# Designing a minibinder against a Myroides esterase

A tyrosine stands out from a helix near the C-terminus of this Myroides esterase, with a glycine just before it and another about a turn later. That helical face, together with the protein's N-terminus and a nearby helix end and loop, forms the site for a 66-residue minibinder. All structures and binding outcomes described here come from computation, and none has been measured.

Target sequence: MKDLFLLYIHGYGSNRESRKFFNLKESLPDFPAAVFEWDEHTDFELLLKTAIEQTNEIEQIVLVGDSTGANIAYQIRETRKSLGLSTILVLTSPLLDYDKRLNTELQFAENLQNSLMKINKVEDALVILAKEDEAIDFSQFDVKQDAPNSTVIYVEDNHRLEGFMNYVGYIIGYIVNKSVRPQ

Starting binder: MKKVFIYQDGKWREVPQKKWASELIDFLDNFEPEEIEVDDETENGKQKITVRREGEDEPLYIVLIK

Folding the sequences together gives this model.
């Protein structure tokens, strides 16, 4: 358990001072943890490569991605899987499909848009969804079809997950359960 | 604001929200993964994490989050 490494990937407009990251770190003080800081001008191909280089010697990591950062986290997990490495994946208010954004007037920089994957299925992950999400349209999200072998939890909250400290228990329980059964 | 309770050695105690995860992880570090089973259940917004020896029904450790 103490040998796990937690990598946090914040959402659009956030940084290393993410409230959600501090909530996690405060609850898991013994876990080595880092934040992948980025902005919309970041070289995302290099970011993904760096994430793999920093973690490829670690057989199992915890990867928590929020909103736009969840898209990046999914991509890191898929690359690690192709290398035979294990990832405990947690996605919060995830931007799985750029076209599901509700504010169509806000355009991301072209390099960010081009770096985002259209994720049709999220398998083998914890997914936390806000029932009152005002930023991403989850009305068509079907757990059986879109999240196979995943744990999906709906919370009474908005996109920012203002009550995030109340959901850290779900994240910890998932990590503990997956770490005991590493397959 | 949720309250957290830990069952261990036949007793329940309340644990601060910031400390329970570390206590659970420290407890789990006493075992090889093959020796234990962990169940994580959520019902009506309440969460129960139960640790048992492999193949046994009697719990060694429970975290209850209300």

In the starting model, the binder's helix lies against target M1, G169, I172 and V176, while its third and fourth strands cover target Y170, G173, N177 and V180. Each variant is made from, and compared with, the baseline, meaning the best design up to that point.

## 1. W20F

The W20F substitution ranks higher than the starting design and becomes the baseline. In the binder's helix, phenylalanine lies against target G169 and I172, just as tryptophan did. Glycine has no side chain, so it leaves a flat patch that an aromatic ring can cover, and the smaller ring may fit there more comfortably. Binder K2 also trades its hydrogen bond to the backbone of target N166 for a packing contact with that residue.

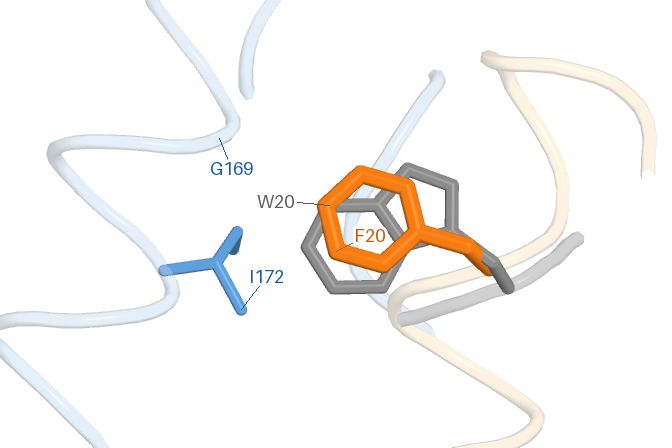
W20F beside target G169 and I172, with the old side chain in gray, the new one in orange and target residues in blue. Each close-up shows one of several predicted models, with close polar atoms joined by dashes; some don't hold up in repeat predictions, and the text doesn't count them.

## 2. I25V

I25V is predicted to be very harmful. The isoleucine, in the binder's helix, rests on target M1 and F31. Valine, one carbon shorter, loses both and only grazes target K2, and the binder shifts its position. The extra reach into this hydrophobic patch appears to help seat the helix, so I25 stays.

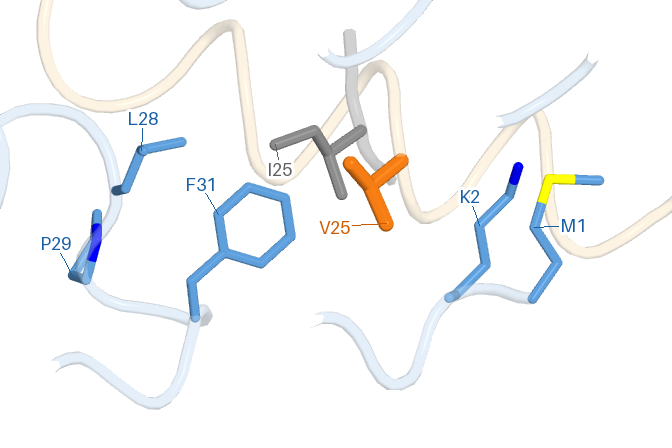
I25V with target M1, K2, L28, P29 and F31.

## 3. L28A/D29S/P33I

Together, L28A/D29S/P33I rank far below the baseline, and the model can no longer place the binder reliably. In the baseline helix, L28 contacts target M1 and V176, and D29 brushes target M1 and K2. Binder P33, in the following loop, meets target V180. Removing the leucine's hydrophobic bulk or the proline's backbone restraint could be costly, but the effects cannot be separated.

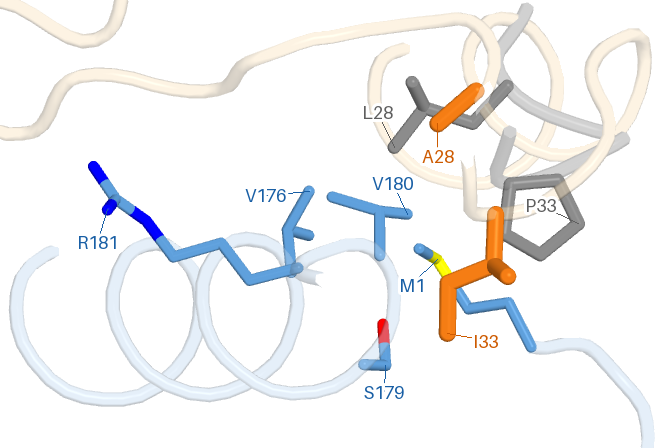
P33I and L28A with target M1, V176, S179, V180 and R181.

## 4. F20Y

With F20Y, the design ranks much lower. Tyrosine keeps the contact with target I172 but loses G169. Hydrogen bonds from binder Q17 to target N166 and from binder D40 to the backbone of target Y174 also disappear. Since phenylalanine and tryptophan both cover G169, the likely problem is the hydroxyl at the ring's tip, which needs room and a polar partner.

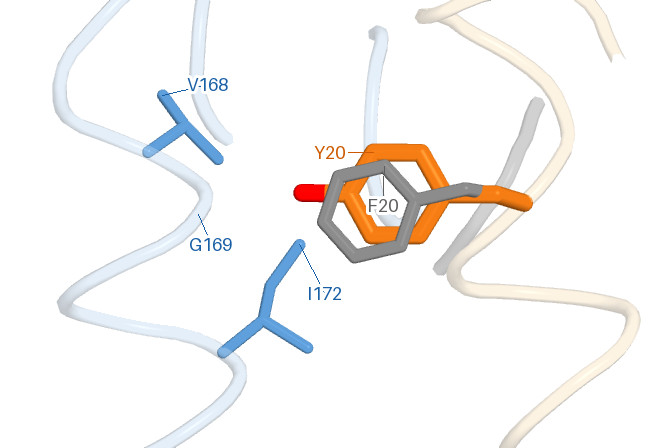
F20Y with target V168, G169 and I172.

## 5. A21I/V38D/Q47E

The combination A21I/V38D/Q47E is predicted to be severely harmful, leaving no dependable binding geometry. In the baseline, A21 in the binder's helix touches target I172. V38, on the third strand, lies against target V176, N177 and V180, and its backbone hydrogen-bonds to N177. Q47, on the fourth, rests on target Y170 and hydrogen-bonds to the backbone of G169 and Y170.

Aspartate puts a charge on a largely nonpolar patch, glutamate cannot donate hydrogen bonds as glutamine does, and isoleucine adds bulk. Any of these could contribute.

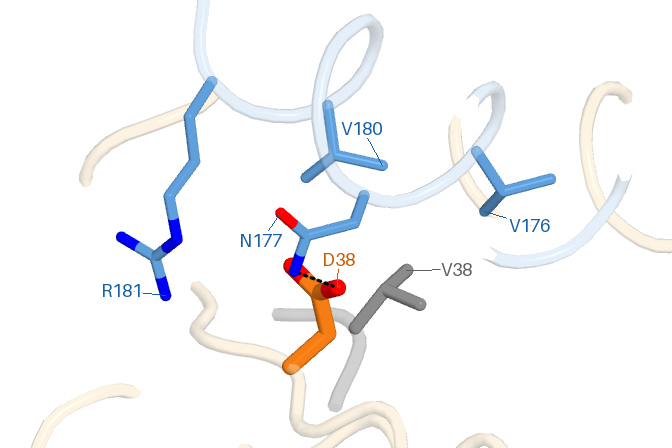
V38D with target V176, N177, V180 and R181.

## 6. T42I

T42I ranks higher and is carried forward alongside F20. On the binder's third strand, both side chains lie against target Y170. Isoleucine suits a strand and offers the ring more nonpolar surface, but the contacts do not establish that as the cause. The only new interaction is elsewhere, a hydrogen bond from binder D29 to the backbone of target K2.

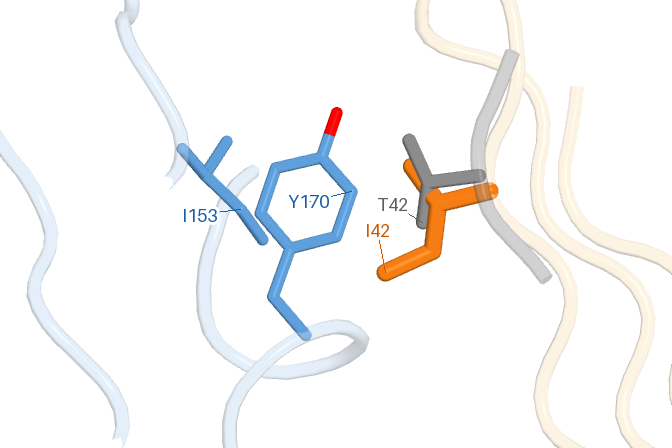
T42I with target I153 and Y170.

## 7. A21I

On its own, A21I ranks far lower than the baseline. The larger side chain keeps target I172 and also reaches target S27 and L28. However, binder F20 loses target G169, and binder K2 and Q17 lose their interactions with target N166. The isoleucine seems to act as a wedge, making contacts of its own while displacing its neighbors. It may also account for some of the decline in variant 5.

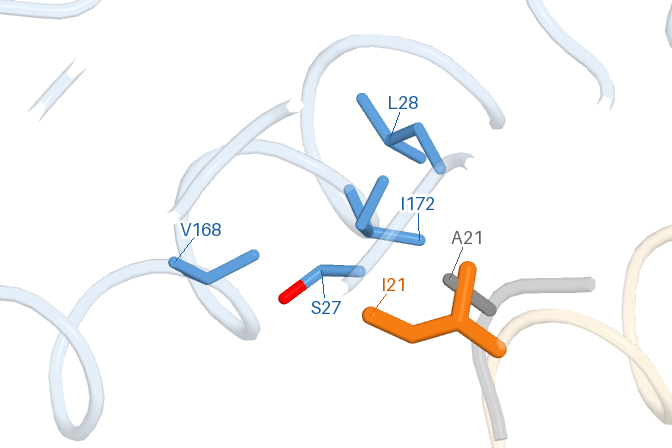
A21I with target S27, L28, V168 and I172.

## 8. I42N

I42N is predicted to be harmless, ranking about level with the baseline, which retains I42. Asparagine still lies against target Y170. Because a polar amide serves about as well as isoleucine, hydrophobicity alone is unlikely to explain the earlier gain over threonine.

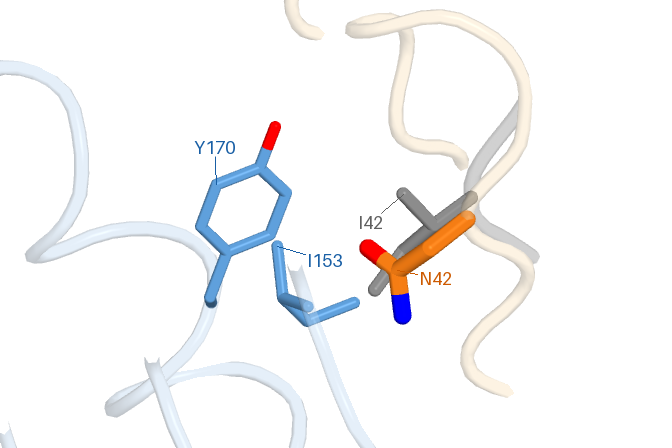
I42N with target I153 and Y170.

## 9. A21W

The A21W variant ranks much lower. Where alanine touches only target I172, tryptophan also reaches target L28 and F31, while binder I49 loses its contact with target G173. Branched and aromatic replacements have now both cost contacts elsewhere, suggesting that position 21 must stay small for the two proteins to sit close together.

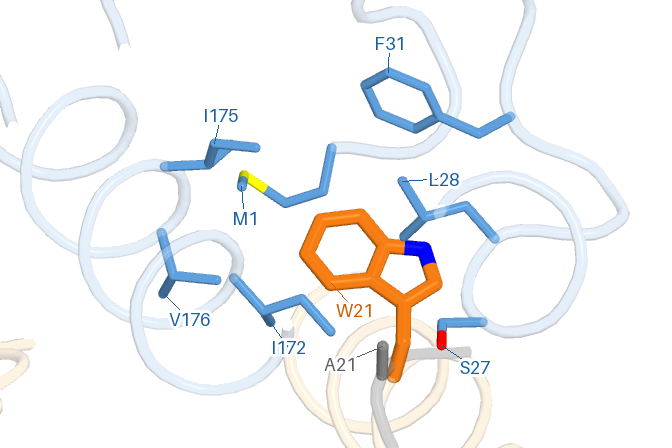
A21W with target M1, S27, L28, F31, I172, I175 and V176.

## 10. I25V/D40F/Q47L

As a group, I25V/D40F/Q47L are predicted to be very harmful. Binder V25 keeps target M1 but misses F31. On the third strand, F40 spreads over target G173, Y174 and N177, giving up the aspartate's hydrogen bond to the Y174 backbone. Binder L47 lies against target G169 and Y170 but cannot hydrogen-bond to their backbone.

Elsewhere, binder I42 reaches target I153 and the backbone of binder G45 bonds to target Y170, while binder D29 loses its bond to target K2. The added contacts do not rescue the design. Since I25V was already damaging alone, the effects of the other substitutions remain uncertain.

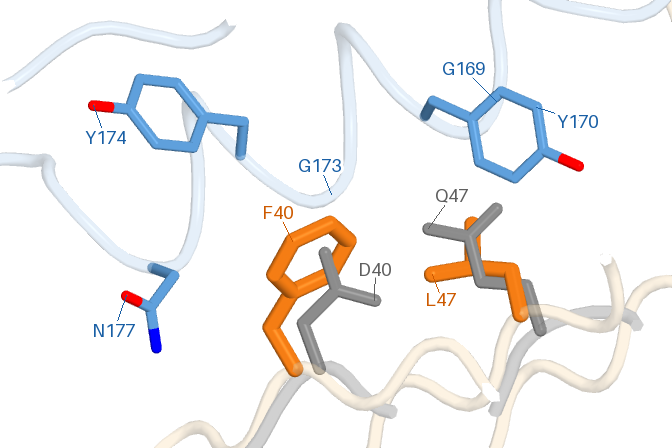
D40F and Q47L with target G169, Y170, G173, Y174 and N177.

## 11. Q17S/V38I/I42A

Q17S/V38I/I42A ranks far beneath the baseline. Binder Q17, in a loop, touches target M165 and hydrogen-bonds to its backbone and to N166, whereas the shorter serine makes no lasting contact. Binder I38 keeps target V176 and V180 but loses N177, including the backbone hydrogen bond. Binder A42 still touches target Y170, and binder K2 no longer rests on target N166. Lost polar anchoring is a plausible explanation, though no single substitution can be blamed.

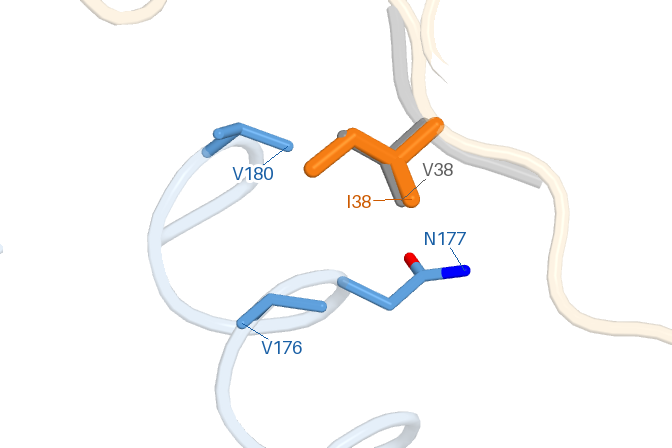
V38I with target V176, N177 and V180.

## 12. S22A/D29K/K48R

S22A/D29K/K48R is predicted to be helpful, and all three substitutions enter the baseline. In the binder's helix, K29 forms a salt bridge with target D3, replacing the aspartate's packing and hydrogen bond with target K2. Binder A22, like the serine, only skims target S27 and P29, though alanine generally favors a helix. Position 48, on the binder's fourth strand, makes no persistent target contact with either residue, while neighboring Q47 gains packing against target G169. The salt bridge is an attractive explanation, but it is not tested alone.

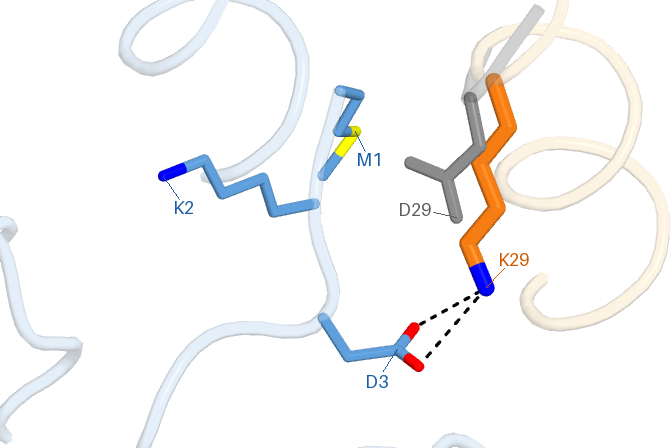
D29K with target M1, K2 and D3.

## 13. K3R

K3R leaves the ranking essentially unchanged and is not adopted. Neither side chain, on the binder's first strand, engages the target steadily, and the positive charge is preserved. Binder Q47 loses its packing against target G169 without evident cost.

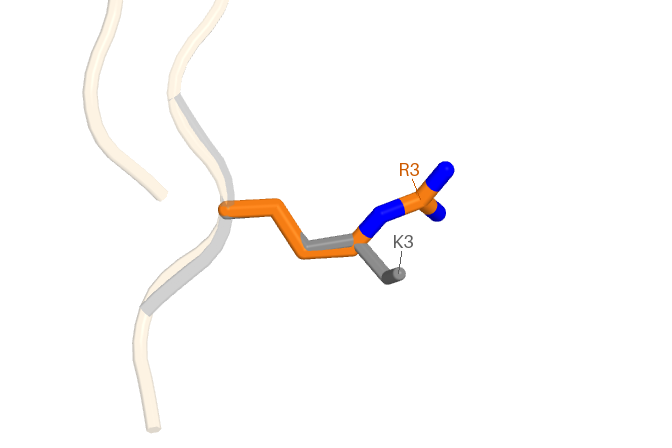
K3R, with no target residue near enough to be drawn.

## 14. E23P/N44D/E54S

The substitutions E23P/N44D/E54S are predicted to be harmless together, but bring no gain and are not kept. Position 23 is in the binder's helix and the others are in loops, and none holds a target contact before or after. Proline can disrupt a helix, but may be tolerated this near its start. Binder V38 gains packing with target N177 and binder D40 a hydrogen bond to the target Y174 backbone, while binder Q47 loses packing with target G169.

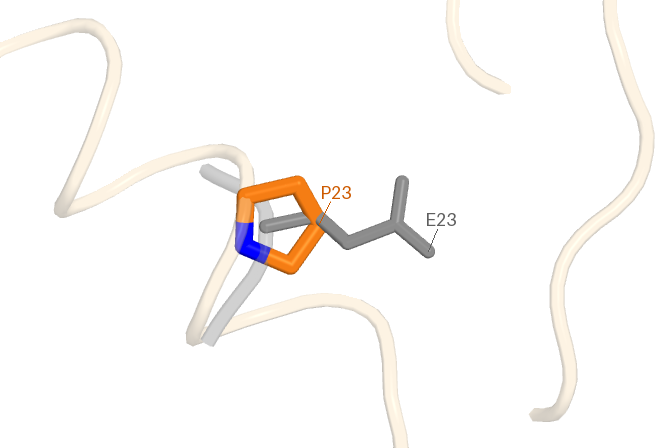
E23P, with no target residue within drawing range.

## 15. K66L

With K66L the design ranks about the same, so the baseline stands. This C-terminal residue, on the binder's fifth strand, has no stable target contact as lysine or leucine. Binder K2 loses a hydrogen bond to target Y170 and binder Q47 its packing against target G169, suggesting that these interactions matter little.

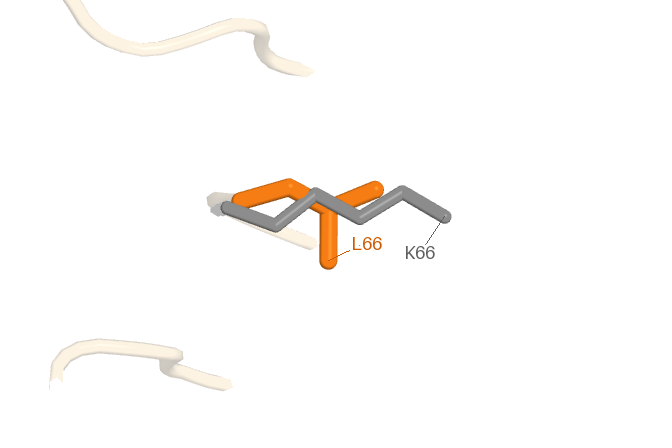
K66L, with no target residue close enough to show.

## What the predictions favor

The best design is variant 12, which carries W20F/S22A/D29K/T42I/K48R. It ranks far higher than the starting design, and its interface is predicted with confidence.

Final binder: MKKVFIYQDGKWREVPQKKFAAELIDFLKNFEPEEIEVDDEIENGKQRITVRREGEDEPLYIVLIK

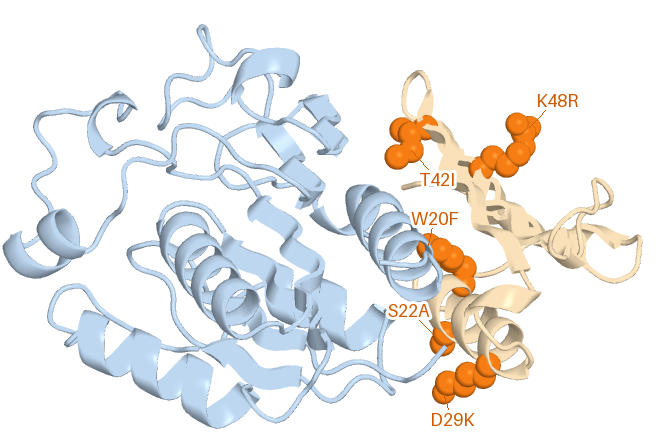
The final complex, with the target in pale blue, the binder in pale orange and side chains that differ from the start as orange spheres.

The predictions favor a closely fitted, nonpolar helix face on the binder. The clearest preferences are phenylalanine at position 20 over target G169 and I172, a small alanine at 21 against target I172, and isoleucine at 25 reaching target M1 and F31. Binder L24, L28, P33 and V38 extend this surface across target V176 and V180, and D40 and I49 cover target G173. Against target Y170, binder position 42 does about equally well with isoleucine or asparagine.

Around this core, the favored design has glutamines at 17 and 47 hydrogen-bonding to the target helix, a backbone bond from V38 to target N177, and K18 and K29 pairing with target E26 and D3. Their individual contributions are less certain, because none is changed alone. The changes to avoid are bulk at binder position 21, tyrosine at 20 and shortening at 25. Added contacts are not predicted to help when they come at the expense of this close fit.